The target is phage tail assembly chaperone G from Macrococcus.

Target sequence: MRKINLITDLEKGTKKEFTSSFTKGSLAMRALKIGKAFEDMPEGVTPDIELIDELADVVAESYNGQFTKEEMLDGIDAPELFEILMEQLQSIFAKKEVSDTTKDFLDKKNK

Starting nanobody, numbered sequentially along the chain: QVQLQESGGGLVQAGGSLRLSCAASGNIRRFRLVGWYRQAPGKEREFVAAIYRERYTSYADSVKGRFTISRDNAKNTVYLQMNSLKPEDTAVYYCASNVGLYWGQGTQVTVSS

All structures and binding outcomes here are computed predictions, with no measurements behind them.

## Mutant 1: R29N, Y52R, Y102H

In the starting binder, R29 forms a salt bridge with target D40, Y52 rests on target F38 and M86 and hydrogen-bonds to the F38 backbone, and Y102 hydrogen-bonds to target D107. Replacing all three greatly weakens predicted affinity, so the starting design remains the current lead. No reliable pose emerges, but arginine may suit the nonpolar patch poorly.

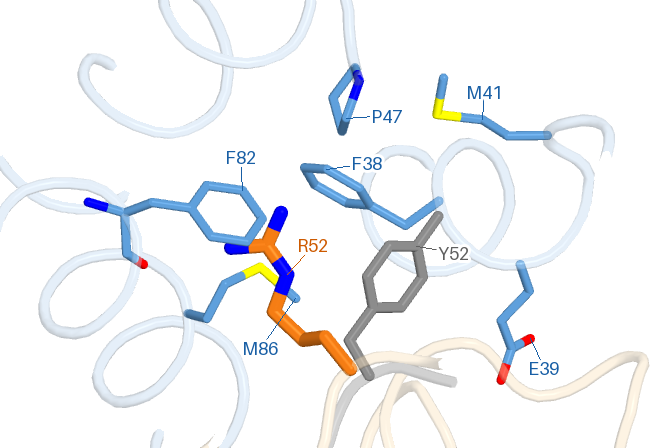
Y52R (old side chain gray, new orange), overlaid on the earlier pose near target F38, F82 and M86 (blue). Throughout, dashed lines are the polar contacts of just the one model drawn; a bond that most other predictions lack is treated as absent in the text.

## Mutant 2: Y56F, S58G, L101V

Binder Y56 touches target F82, S58 touches target E83, and L101 lies against target L32, V98, K103 and L106. With these replacements, predicted binding falls. The pose is uncertain, though each side chain shrinks and could leave a gap.

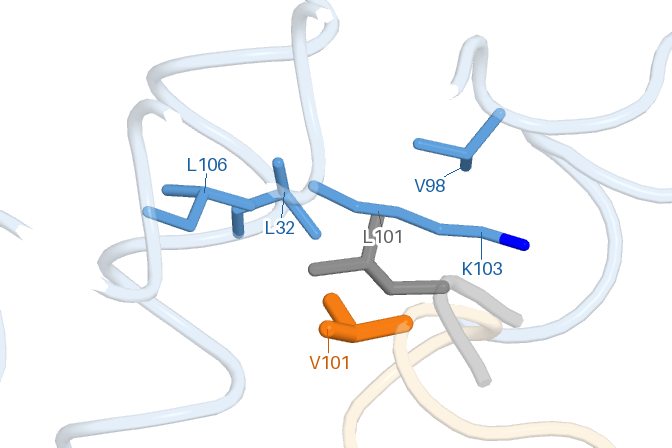
L101V with target L32, V98, K103 and L106.

## Mutant 3: R32G, R53S

Both binder arginines hydrogen-bond to the target backbone, R32 at E39 and R53 at F38, E39 and M41. The predicted result is much poorer binding. The mutant has no dependable pose; plausibly, neither small residue reaches that backbone.

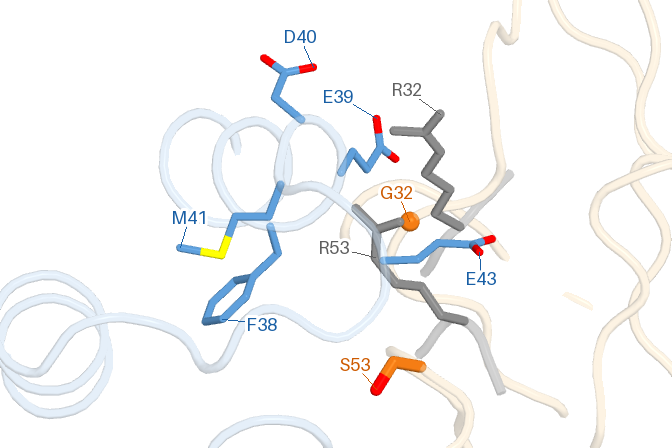
R53S and R32G near target F38, E39 and M41.

## Mutant 4: Y52I, N98Q, V99K

Binder Y52 covers target F38 and M86, N98 grazes the surface around target K36, and V99 sits among target A31, L32, L89 and F93. This mutant is predicted to bind far less strongly. Its placement is unresolved, but burying lysine among nonpolar residues would be costly.

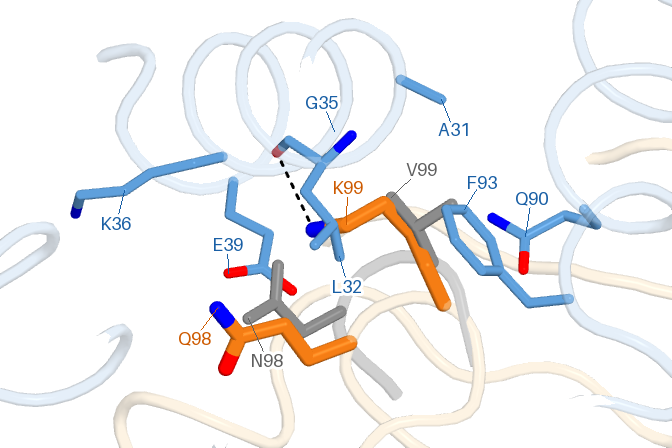
V99K and N98Q near target L32, K36 and F93.

## Mutant 5: F31M, G35I

Binder F31 only brushes target E39, and G35 makes glancing contact with target Q90. The new sequence is predicted to bind much more loosely, with no trustworthy pose. Such light contacts do not explain the loss, although isoleucine may need room that glycine leaves free.

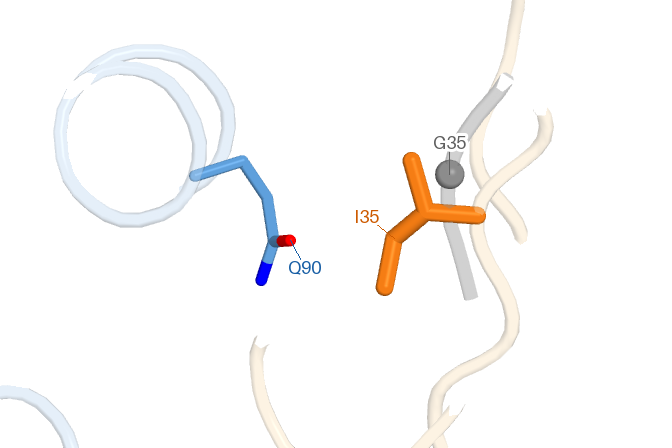
G35I beside target Q90.

## Mutant 6: R30K, R32T, Y102L

Binder R30 pairs with target E39 and D40 while lying near the like-charged K36. R32 bonds to the target E39 backbone, and Y102 to target D107. The modelled complex is likely looser than the current lead's. Its geometry is unclear, but lysine and threonine may not reproduce arginine's hydrogen bonds.

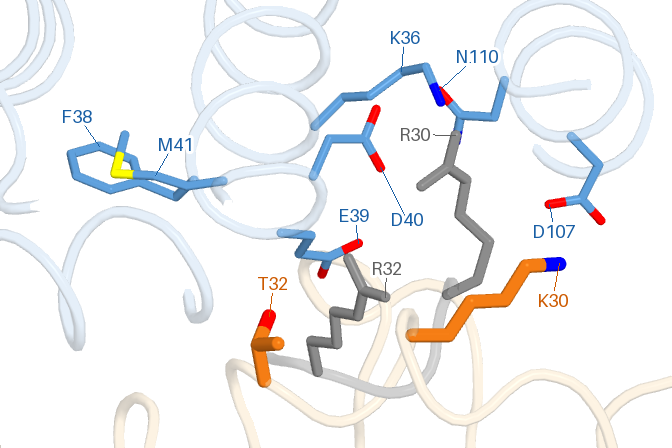
R30K and R32T near target K36, E39 and D40.

## Mutant 7: R32N, S58K

Binder R32 lies along target E39, and S58 meets target E83. These replacements sharply reduce predicted affinity and yield no convincing pose. Lysine might complement E83, but any benefit could be outweighed by its bulk or the missing arginine.

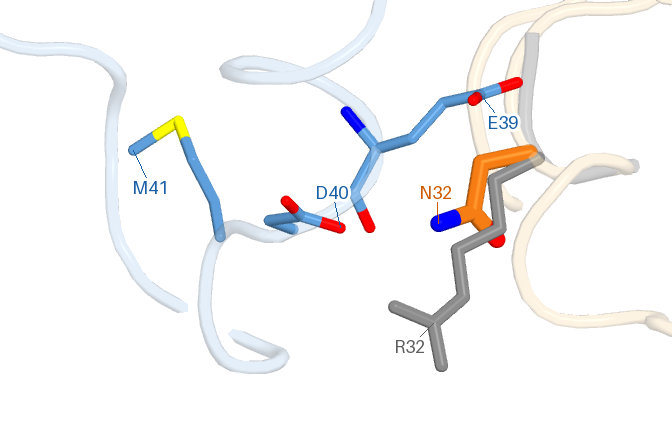
R32N overlaid on the earlier pose near target E39, D40 and M41.

## Mutant 8: R29Y, F31Y, Y59F

Binder R29 pairs with target D40, while F31 and Y59 skim target E39 and E83, respectively. With these replacements in place, computed binding drops steeply. The pose is undetermined, but tyrosine cannot form R29's salt bridge, which may contribute.

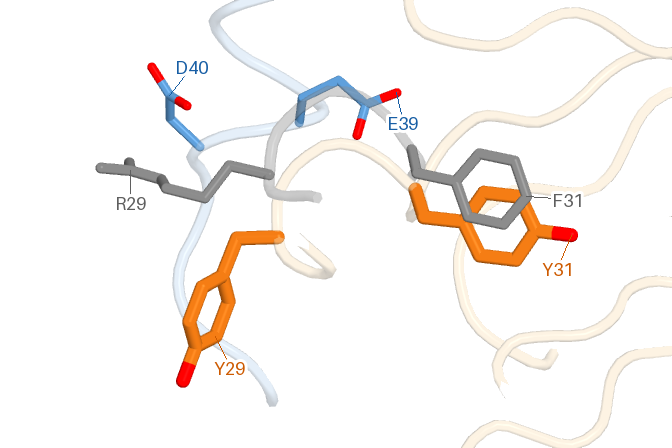
F31Y and R29Y near target E39 and D40.

## Mutant 9: A50R, Y52F, S58Y

Binder A50 scarcely reaches target Q90, Y52 contacts target F38 and M86, and S58 adjoins target E83. The prediction is far poorer binding, without a settled pose. Two small residues become large together, so crowding is a plausible cause.

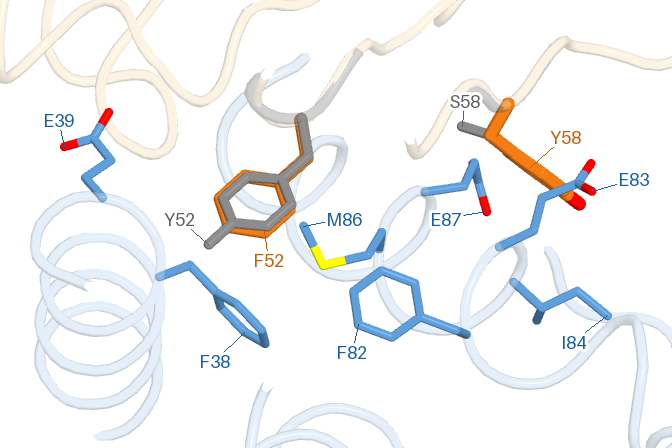
Y52F and S58Y overlaid on the earlier pose near target F38, E83 and M86.

## Mutant 10: R32E, Y102F

Binder R32 hydrogen-bonds to the target E39 backbone, and Y102 to target D107. Bearing these replacements, the binder is expected to bind much less strongly. No pose is well supported, but glutamate would likely be repelled by target E39 and D40.

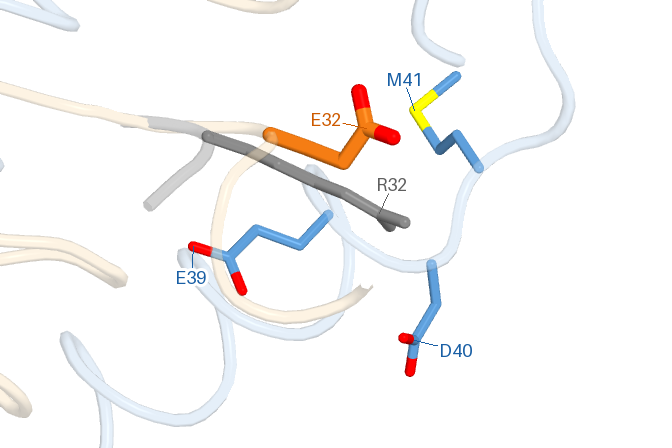
R32E near target E39, D40 and M41.

## Mutant 11: Y59V, V99N, Y102D

Binder Y59 grazes target E83, V99 occupies the nonpolar patch around target L32, and Y102 bonds to target D107. This sequence is predicted to bind far more loosely. Its pose is unreliable, though asparagine may fit the patch badly and aspartate may repel D107.

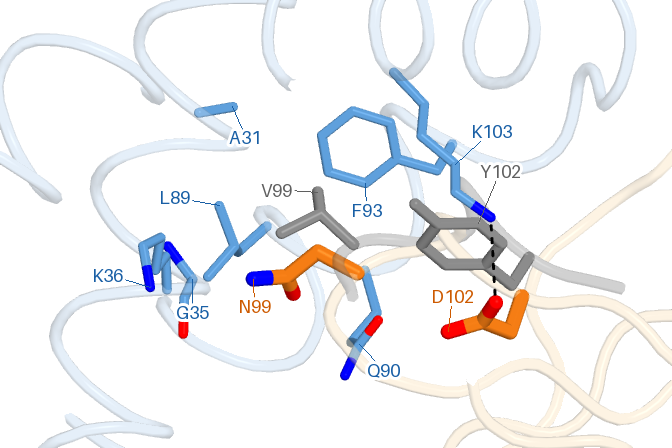
V99N and Y102D near target A31, L89, F93 and K103.

## Mutant 12: Y52N, Y102R

Binder Y52 lies on target F38 and M86, and Y102 reaches target D107. The modelled complex is likely much looser than the current lead's, which is still the starting design's. No clear pose results; losing the ring at binder position 52 may remove useful packing.

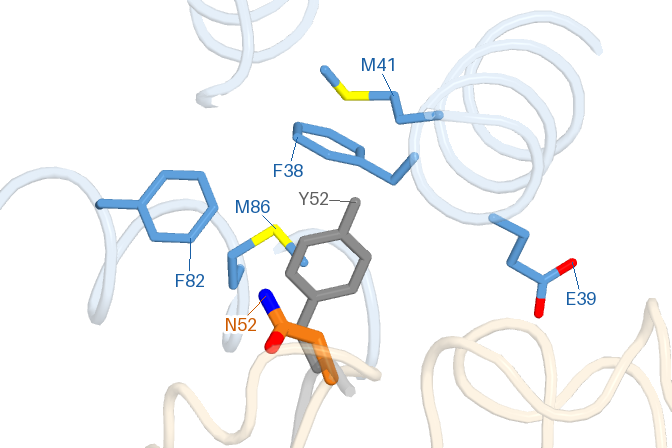
Y52N overlaid on the earlier pose near target F38, F82 and M86.

## Mutant 13: F31E, Y56F, S58D

Binder F31 brushes target E39, Y56 touches target F82, and S58 touches target E83. These replacements greatly lower predicted affinity. The mutant cannot be placed with confidence, but both new acids would face target glutamates, suggesting repulsion.

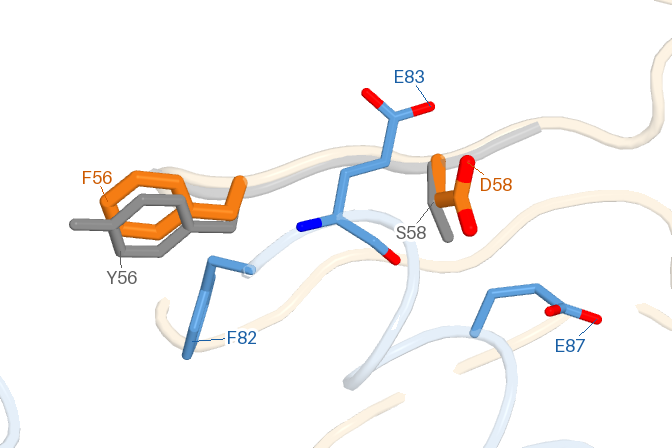
S58D and Y56F overlaid on the earlier pose near target F82, E83 and E87.

## Mutant 14: A50I, V99M

Binder A50 hardly meets target Q90, while V99 contacts target A31, L32, L89 and F93. With both replacements in place, predicted binding rises, and this mutant becomes the current lead.

Binder I50 now presses against target E87 and Q90, and M99 against target L32 and G35. Isoleucine probably fills spare room beside the nonpolar stems of those polar side chains, while flexible methionine may adapt to the helix surface. Neither can be credited alone. Elsewhere, binder Y37 shifts its hydrogen bond from the target Q90 backbone to S91, R53 shifts along the target backbone toward V45, and R30 loses its salt bridge with target E39.

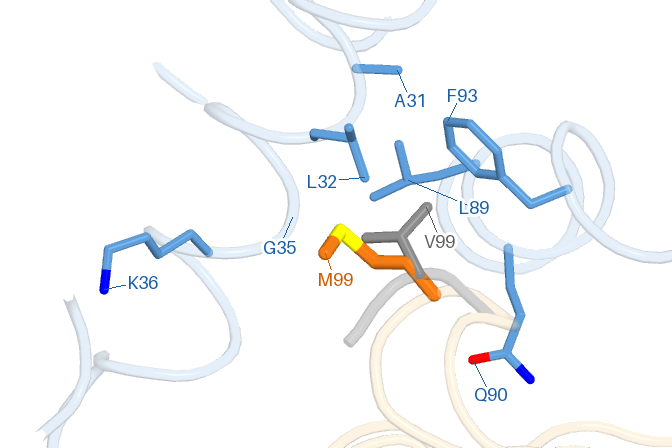
V99M near target L32, G35, L89 and F93.

## Mutant 15: G35V, Y56M, T57I

In the current lead, binder G35 grazes target Q90, Y56 rests on target F82 and E83, and T57 skims E83. The predicted result is poorer binding, so mutant 14 is kept.

Binder V35 now contacts target Q90, M56 adds target M86, and I57 remains peripheral. Binder R30 regains target E39, but I50 loses target E87, and R32 loses its bond to the target M41 backbone. The added bulk may displace better contacts, though the cause is not isolated.

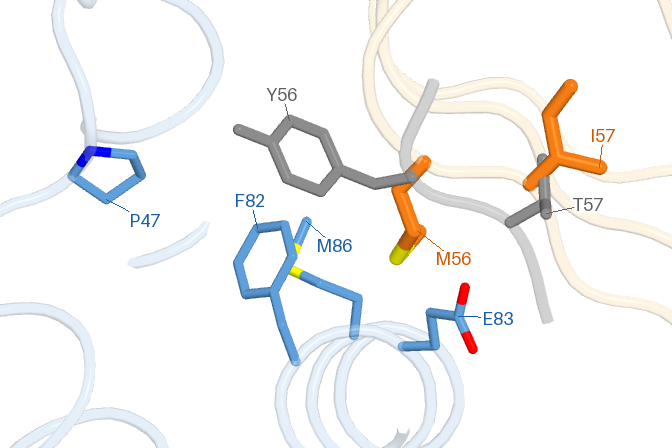
Y56M and T57I near target F82, E83 and M86.

## Mutant 16: R30N, Y56M, L101T

Binder R30 now touches target N110, and Y56 touches target F82 and E83. L101 lies against target L32, V98 and L106, its backbone bonded to target K103. This mutant is predicted to bind much less strongly and has no credible pose. Threonine may cover the nonpolar surface poorly, and asparagine removes a positive charge near an acidic region.

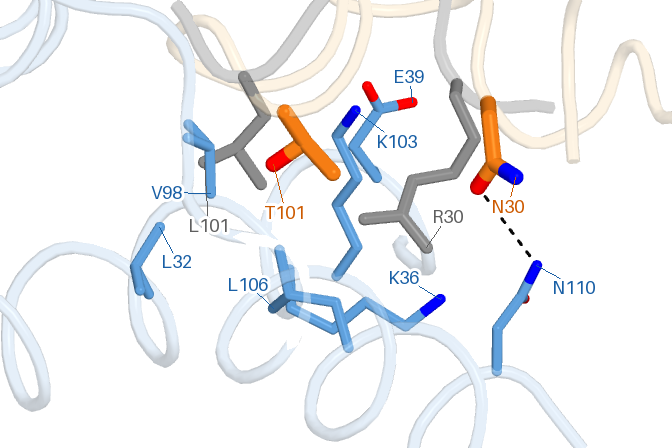
L101T and R30N near target L32, E39, L106 and N110.

## Mutant 17: Y52F, R53M, Y102V

Binder Y52 contacts target F38, F82 and M86 and bonds to the F38 backbone. R53 touches target E43 and bonds to the P42 and V45 backbone, while Y102 touches target K103 and bonds to D107. The new sequence is predicted to bind more tightly and becomes the current lead.

Binder F52 keeps the ring's packing, M53 lies against target M41 and E43, and V102 makes no lasting contact. Binder R30 regains its salt bridge with target E39, and the backbones of binder L33 and G35 bond to target Q90, although L101 loses target L106. Nonpolar packing may let the binder settle more favorably. The lost side-chain hydrogen bonds appear dispensable here, suggesting that Y52F was not the main problem in mutant 9.

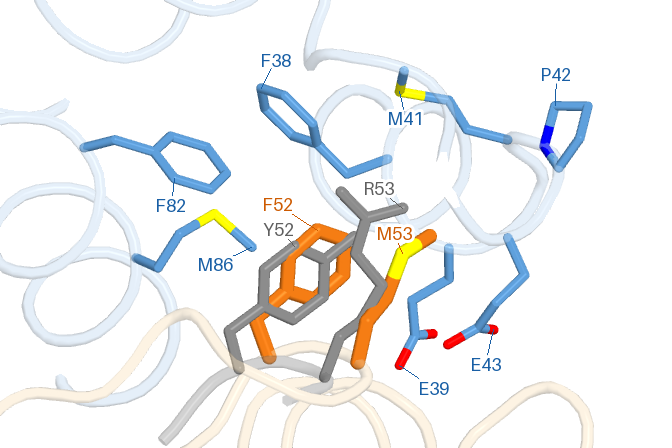
Y52F and R53M near target F38, M41, E43, F82 and M86.

## Mutant 18: R32A, M99V

Binder R32 lies on target E39 and bonds to the E39 and M41 backbone, while M99 contacts target L32 and G35. The modelled complex is likely far looser than the current lead's, and its pose is unresolved. Valine gave a defined pose in the starting design, so suspicion falls more on losing R32, though the reversion may also contribute.

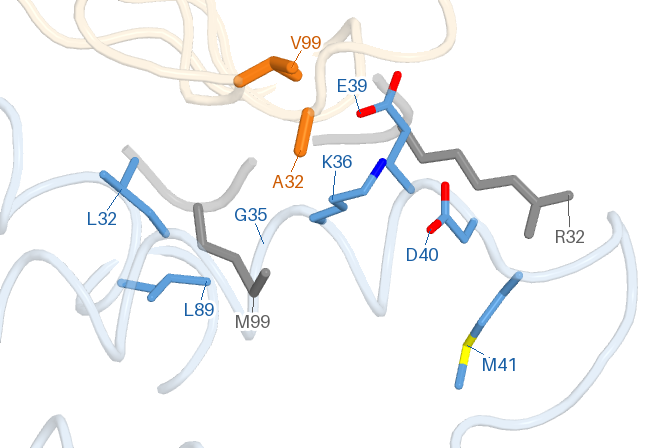
R32A and M99V near target L32, G35, E39 and M41.

## The resulting design

Mutant 17 is the best overall, carrying A50I, Y52F, R53M, V99M and Y102V. It is predicted to bind far better than the starting design, with moderate confidence in the modelled interface.

Final sequence: QVQLQESGGGLVQAGGSLRLSCAASGNIRRFRLVGWYRQAPGKEREFVAIIFMERYTSYADSVKGRFTISRDNAKNTVYLQMNSLKPEDTAVYYCASNMGLVWGQGTQVTVSS

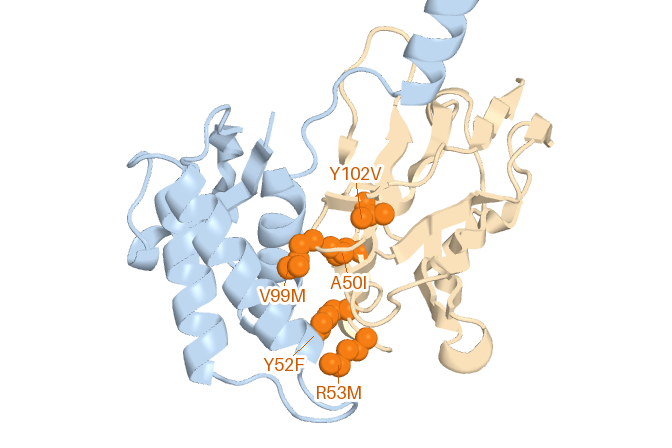
The final complex, with the target pale blue, the binder pale orange and the changed side chains as orange spheres.

## What this target wants

The predictions favor positive charge facing target E39 and D40, supplied by binder R29, R30 and R32. R32 also hydrogen-bonds to the target backbone, and every mutant replacing it fares worse, although always alongside other changes.

They also favor nonpolar packing: an aromatic ring at binder position 52 against target F38, F82 and M86, methionine at 53 beside target M41, isoleucine at 50 against target E87 and Q90, and M99 and L101 around target L32. Binder L33, G35 and Y37 hold target Q90 through hydrogen bonds, while Y56 and S58 meet target E83. Binder position 102 needs no steady contact.

The models argue against acids at binder positions 31, 32 and 58, polar residues at 99, shorter side chains at 101, and added bulk at 35 or 58. Because every mutant combines replacements, these preferences remain inferences.